# Side-chain swaps in a minibinder against a HIT family protein

Target, a HIT family protein from Propionibacteriaceae: MSCVFCSIAEGGIPADVVARDQTGLAFLDLHPKQPGHTLVIPREHVRDLGDGAAAFARIAPLVTSTVARLKAKLGASGIKLVVNSGAEAGQEVFHLHVHLVPFYGQSEKPADREAVVGLLCGDA

Starting minibinder, 66 residues: HHAFSREFIEELRNDEKMLEVMIEMTEKRLRQLDPKDYGARSAVFSMLIMLMAMYDELQRRRAAAQ

The predicted pose of the binder on its target:
Amino acid sequence: MSCVFCSIAEGGIPADVVARDQTGLAFLDLHPKQPGHTLVIPREHVRDLGDGAAAFARIAPLVTSTVARLKAKLGASGIKLVVNSGAEAGQEVFHLHVHLVPFYGQSEKPADREAVVGLLCGDA
Amino acid sequence: HHAFSREFIEELRNDEKMLEVMIEMTEKRLRQLDPKDYGARSAVFSMLIMLMAMYDELQRRRAAAQ
Repeated sequence: MSCVFCSIAEGGIPADVVARDQTGLAFLDLHPKQPGHTLVIPREHVRDLGDGAAAFARIAPLVTSTVARLKAKLGASGIKLVVNSGAEAGQEVFHLHVHLVPFYGQSEKPADREAVVGLLCGDA
Repeated sequence: HHAFSREFIEELRNDEKMLEVMIEMTEKRLRQLDPKDYGARSAVFSMLIMLMAMYDELQRRRAAAQ
């Protein structure tokens, strides 16, 4: 079965990768609600939170380290975590994903996606 | 403006091999896009999501019929 997030995790579909480890991948959302809006996914294919308790637990360190990276690199003062579990809650891709939505308070936001990519995805 | 007619969409939702081909072509398109063309990446990604949803729905229908 083809899954777009599985393909992203395997490197088959390009993504703007923010962080990764053995359990999962963090990459920029293509429809960001705020600069730096990031998705964290397990490499394991589980459809949603209800089916994915173990996978969700395994990626928790990646989620928390990615939150810290967003705050440090983008100057975000807060990060909202959202998991849409089920179509009725707005889930459209049935591979568990955690939204990390940055908020900047009085701090200046990154100007555009290129600035975000430069800060998060390209240290060189 | 429609990318596909309703008749084609109905045929497509029942055609596993065509869905597989279109998914593969759409994934290839994503790989070939300029990484900085965020608009095109977003549009093609949305098309891919639609095709994969149709494929998954077809597979569920056929499994239920067995």

The site combined nonpolar target residues (C3, V4, I13, P14, L30, V93) with polar and charged ones (D16, H31, R113, E114). Binder helix 2 lay against target G12, I13 and P14. On binder helix 3, F45 and L48 covered target V4, while R41 formed a salt bridge with target D16.

All structures and binding changes were computed predictions, not measurements.

## Variant 1: K36E, S42K, R60Y

Binder loop residue K36 had formed a salt bridge with target E114. On helix 3, S42 had hydrogen-bonded to target H31, and R60 had no lasting contact. Once these swaps were introduced, the predicted interaction persisted about unaltered, so the starting design remained the parent sequence.

E36 lost the salt bridge, K42 rested on target L30 and H31, and binder E27 and R31 gained hydrogen bonds to target S7. Losses and gains may have cancelled.

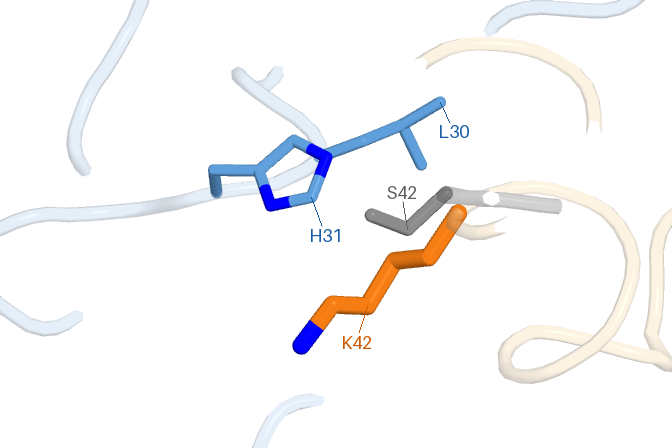
S42K beside target L30 and H31, with the old side chain gray, the new one orange and target residues blue. Only one of the repeated predictions is pictured each time, with dashes for its possible hydrogen bonds; the description keeps to bonds found in a majority of the models.

## Variant 2: P35I

Binder P35, in the loop between helices 2 and 3, had not engaged the target. Against the parent sequence, P35I won on predicted binding and was carried forward.

I35 packed against target P14 and A15. The branched side chain probably buried nonpolar surface beyond proline's reach.

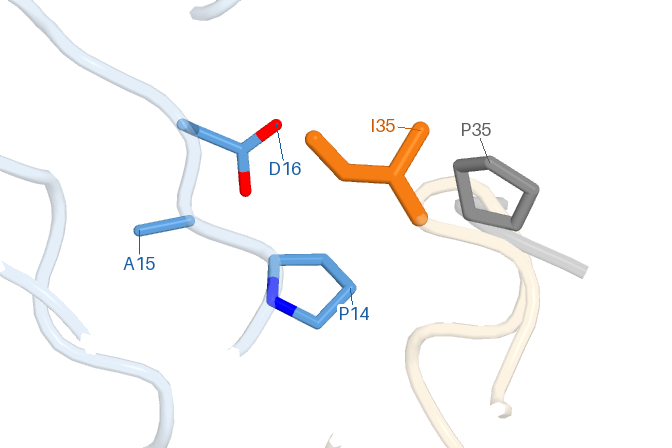
P35I with target P14, A15 and D16.

## Variant 3: M50Q, M52E, Y55R

On binder helix 3, M50 had no target partner, M52 had grazed target S2, and Y55 had leaned on target M1. When binding was assessed, this variant was predicted to bind far less strongly than the parent sequence, and it was dropped.

No reliable placement emerged. A charge at position 52, near nonpolar target surface, was one plausible cause, but the swaps were not separated here.

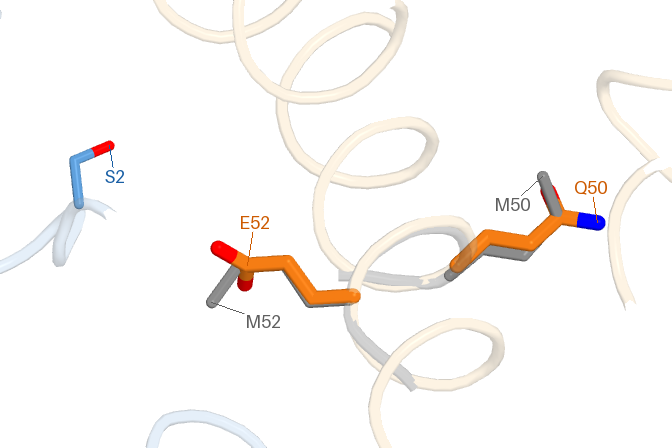
M52E and M50Q with target S2, the variant laid onto the parent's pose.

## Variant 4: S46G

Binder S46, on helix 3, had made no persistent target contact. S46G seemed to leave predicted affinity intact, and the parent sequence stood.

G46 brushed target H31, and binder E27 gained packing against target I13. The serine side chain apparently contributed little in this background.

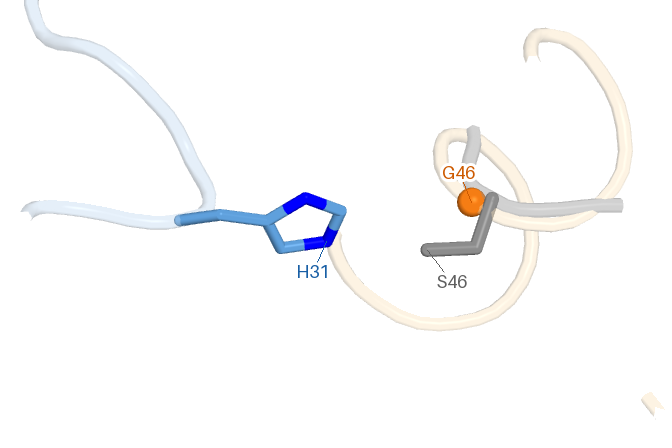
S46G next to target H31.

## Variant 5: R31Y, F45Y, L48F

Binder R31 had lain across target G12 and I13, F45 across target V4, F5 and L30, and L48 against target V4. The three aromatic swaps were modelled together and appeared to impair binding. None was kept.

Y31 retained its neighbours and added a hydrogen bond to target S7, and F48 still met target V4, but Y45 lost target F5. Extra bulk or a hydroxyl may have fitted this nonpolar patch poorly, although no single swap could be blamed.

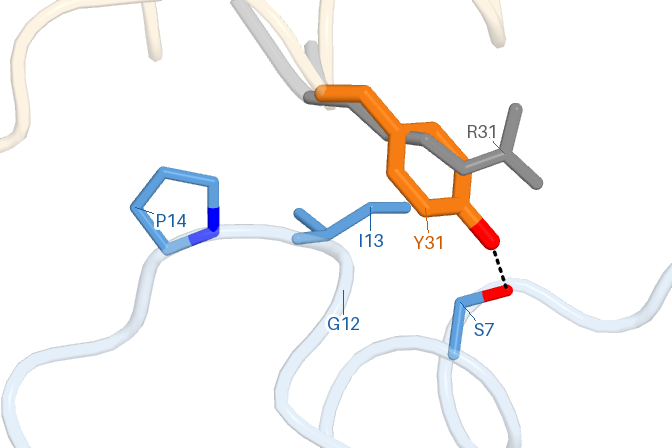
R31Y among target S7, G12, I13 and P14.

## Variant 6: R31D

Binder R31, on helix 2, had covered target G12 and I13. Were R31D adopted, the target was expected to be held far more weakly, so arginine stayed.

The binder could not be placed with confidence. Aspartate probably lacked the reach and nonpolar surface that let both arginine and tyrosine lie along this target loop.

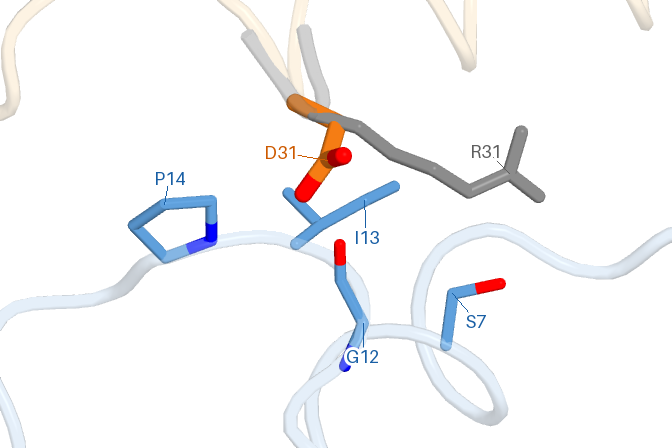
R31D with target S7, G12, I13 and P14.

## Variant 7: E27Q, L30V, L33R

On binder helix 2, E27 had hydrogen-bonded to target S2 and L30 had pressed against target I13. Binder loop residue L33 had skimmed target P14. Once the swaps were introduced, the modelled interaction weakened sharply, and they were discarded.

The bound arrangement became uncertain. Shortening binder L30 might have uncovered target I13, though the charge changes at 27 and 33 could also have mattered.

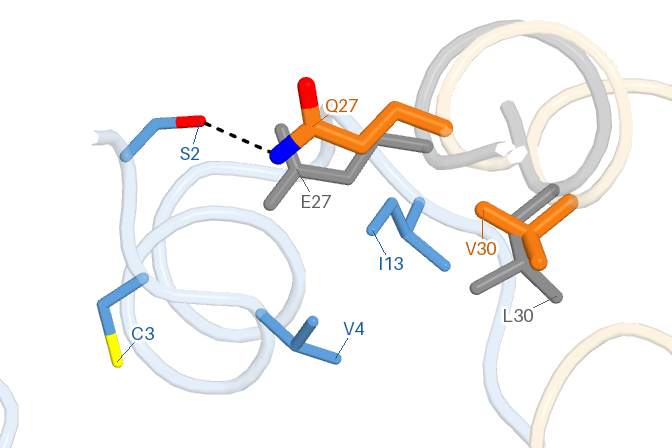
E27Q and L30V with target S2, C3, V4 and I13.

## Variant 8: Y55R

Binder Y55, on helix 3, had rested on target M1. Against the parent sequence, Y55R roughly tied on predicted binding and was not taken up.

R55 found no stable partner, and binder I23 also lost target M1, suggesting that this packing was dispensable here. Y55R alone therefore did not account for the large loss in variant 3.

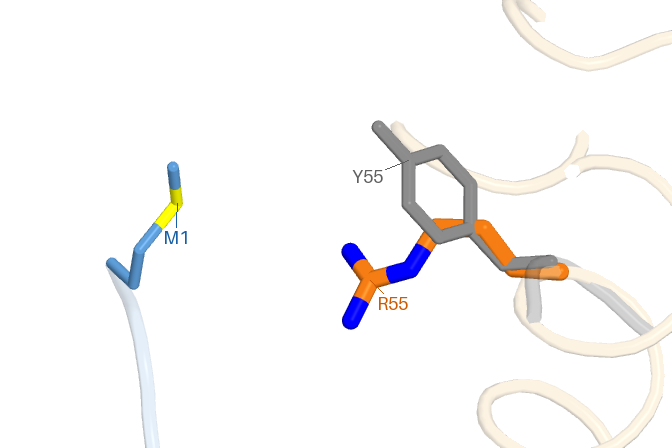
Y55R near target M1.

## Variant 9: S42N

Binder S42, on helix 3, had only brushed target L30 in this parent sequence. Assessed for binding, the S42N variant was predicted to bind less strongly, and serine was retained.

N42 packed against target L30 and H31, so the contacts did not explain the loss. Size alone seemed an unlikely cause, since the longer lysine had been tolerated alongside other swaps in variant 1.

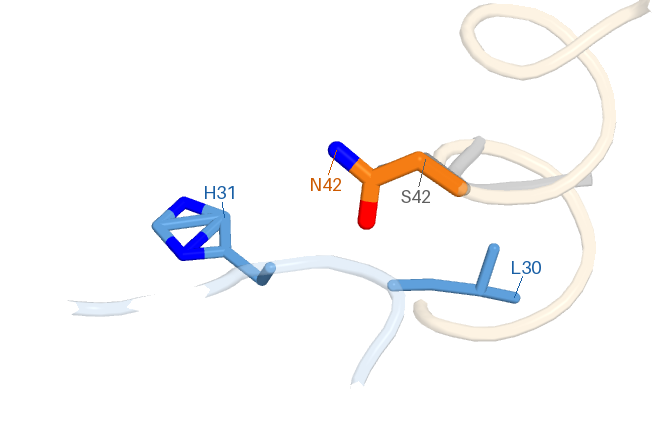
S42N beside target L30 and H31.

## Variant 10: L48E

Binder L48, on helix 3, had sat against target V4. L48E seemed to diminish predicted affinity severely and was rejected.

The prediction gave no trustworthy pose. Burying a carboxylate against valine would strip away its water without supplying a polar partner, a likely reason for the loss.

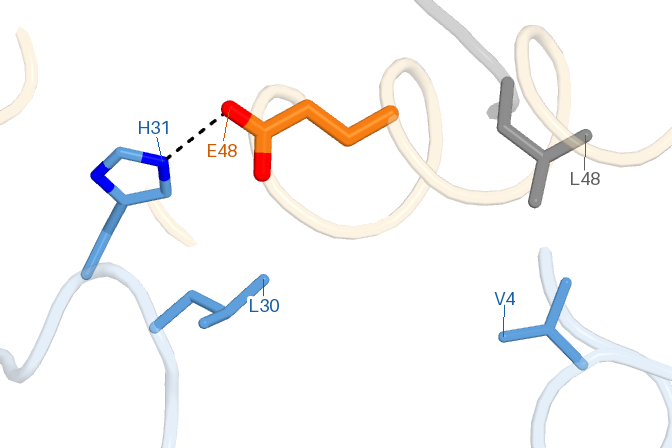
L48E with target V4, L30 and H31.

## Variant 11: L30W

Binder L30, on helix 2, had made a nonpolar contact with target I13. The modelled swap, L30W, appeared to impair binding greatly, and leucine stayed.

No dependable complex was obtained. Tryptophan is also hydrophobic, so the trouble was probably shape, with a rigid double ring crowding a space suited to leucine.

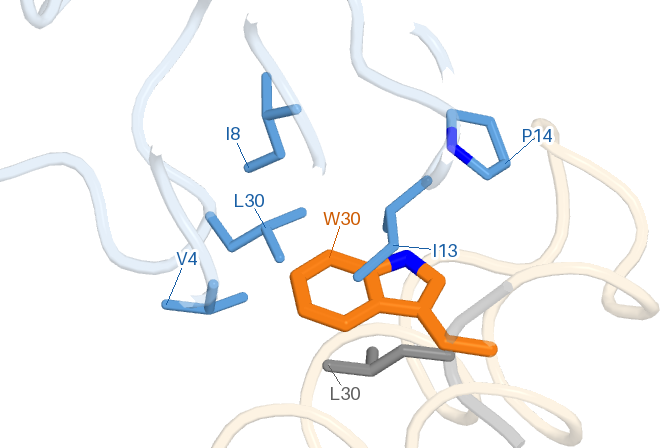
Binder L30W with target V4, I8, I13, P14 and L30.

## Variant 12: L30V, S42V, M52H

Binder L30 had met target I13, while S42 and M52 had lightly touched target L30 and S2, respectively. Had these swaps been adopted, the predicted hold on the target would have been far weaker. The parent sequence was kept.

The pose was again unresolved. L30V had now appeared in two large losses, consistent with a need for leucine's reach, but it was never tested alone.

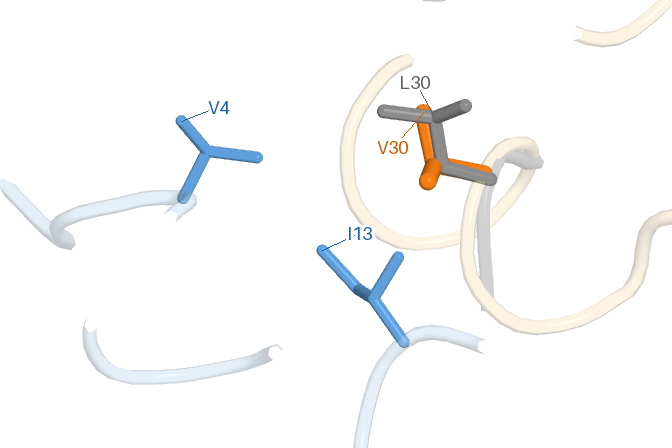
Binder L30V with target V4 and I13, the variant laid onto the parent's pose.

## Variant 13: K36R, F45M, L48V

Binder K36 had no regular partner in this parent sequence. F45 had covered target V4, F5 and L30, and L48 had touched target V4. Once the swaps were introduced, the predicted interaction strengthened greatly, and this variant became the parent sequence.

R36 stayed unengaged, M45 lay against target V4, L30 and H31, and V48 kept target V4. Binder E27 gained packing on target V4 and a hydrogen bond to its backbone, and binder M52 reached target C3. Slimmer nonpolar side chains may have let the helices settle closer, but the credit belonged to the set.

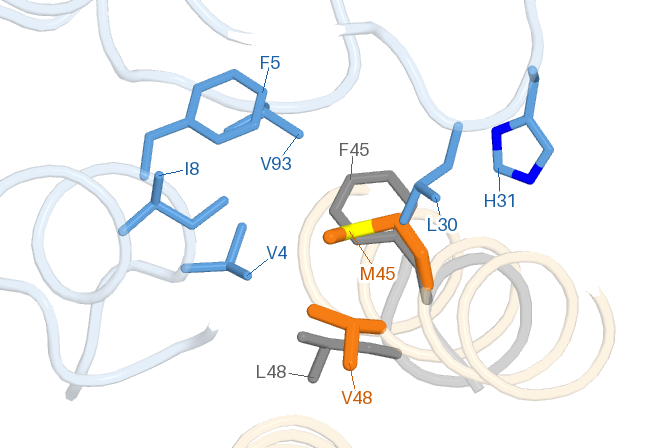
F45M and L48V with target V4, F5, I8, L30, H31 and V93.

## Variant 14: Y55R

Binder Y55 had still rested on target M1. Against the updated parent sequence, Y55R won on predicted binding and was carried forward.

R55 kept target M1 and hydrogen-bonded to the backbone of target S2. Binder E20 also gained packing on target M1 and hydrogen bonds to target S2. Binder I23 lost target M1, while binder E27 and R41 lost hydrogen bonds to target S2 and the target P14 backbone, respectively. Since the same swap had tied in variant 8, the intervening changes probably brought arginine within reach of the target backbone.

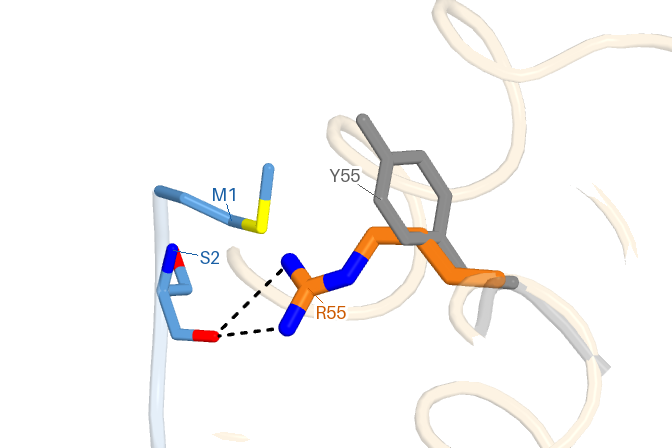
Y55R with target M1 and S2.

## Variant 15: E24A, G39P, M52E

Binder E24, on helix 2, had grazed target S2. On helix 3, G39 had no partner, and M52 had covered target C3 and V4. On assessment, the variant was predicted to bind far less strongly than the parent sequence and was set aside.

The binder took a different pose, with E52 hydrogen-bonded to target H31 and neither A24 nor P39 engaged. Glutamate may have abandoned the nonpolar patch for a polar partner, although proline could also have altered the start of helix 3.

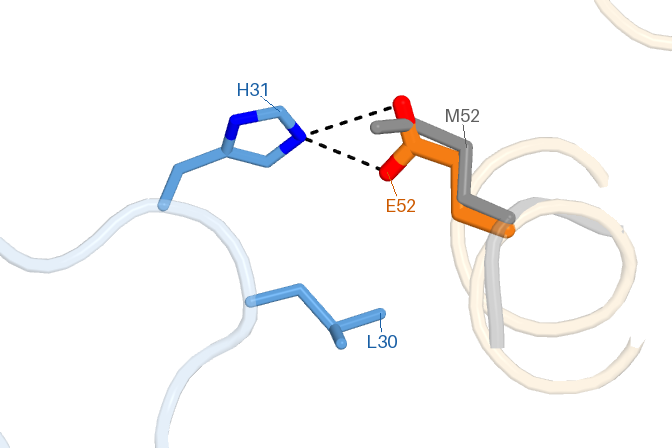
M52E with target L30 and H31, the parent binder laid onto the variant's pose.

## Variant 16: E57D

Binder E57, on helix 3, had made no sustained target contact. E57D seemed to leave predicted affinity intact, and the parent sequence was unchanged.

D57 was equally unengaged. Shortening a side chain outside the interface while keeping its charge probably changed little.

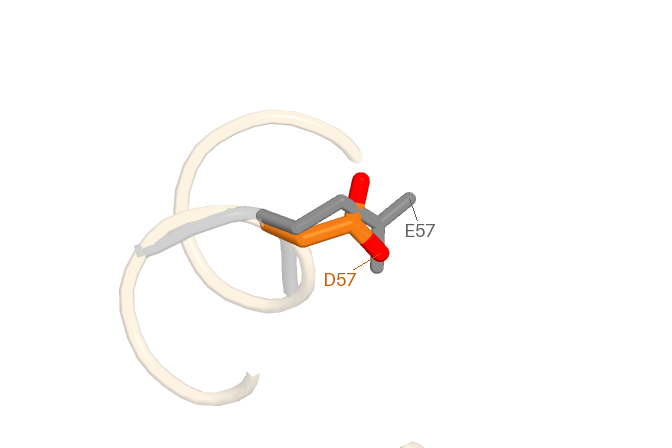
E57D, with no target residue close enough to draw.

## The resulting design

Variant 14 was the best overall. It carried P35I, K36R, F45M, L48V and Y55R, and was predicted to bind far better than the start, through a confidently modelled interface.

Final sequence: HHAFSREFIEELRNDEKMLEVMIEMTEKRLRQLDIRDYGARSAVMSMVIMLMAMRDELQRRRAAAQ

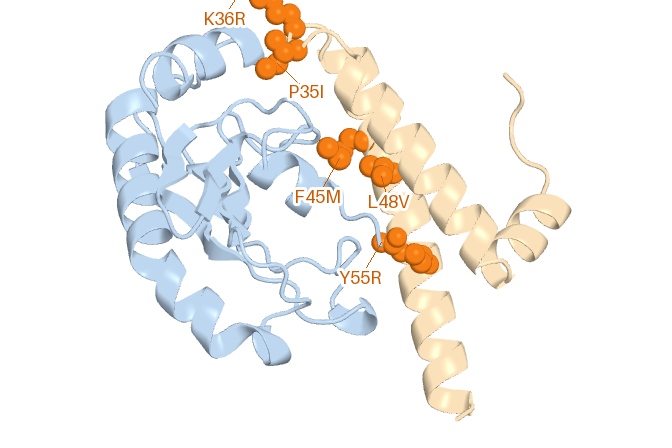
The final complex, with the target pale blue, the binder pale orange and side chains that differ from the start as orange spheres.

## What the target wanted from a binder

The predictions favored a nonpolar core of moderate bulk: binder M45, V48 and M52 around target V4, with binder I49 against target E92 and V93. Along target G12 to P14, they favored leucine at binder position 30, a long side chain such as arginine at 31, and isoleucine at 35.

Polar contacts surrounded this core. Binder E20 and R55 hydrogen-bonded to target S2, E27 to the target V4 backbone, and S42 and S46 to target H31. Binder R41 and D56 formed salt bridges with target D16 and R47, though neither was varied. Arginine at 55 helped only after positions 36, 45 and 48 had changed, so a neutral swap proved worth revisiting.

Among single binder swaps, the predictions disfavored acidic residues at 31 and 48, tryptophan at 30 and, less severely, asparagine at 42. Valine at 30, glutamate or histidine at 52, and bulkier aromatics at 45 and 48 were suspect only from combined swaps. Added contacts alone did not ensure stronger predicted binding.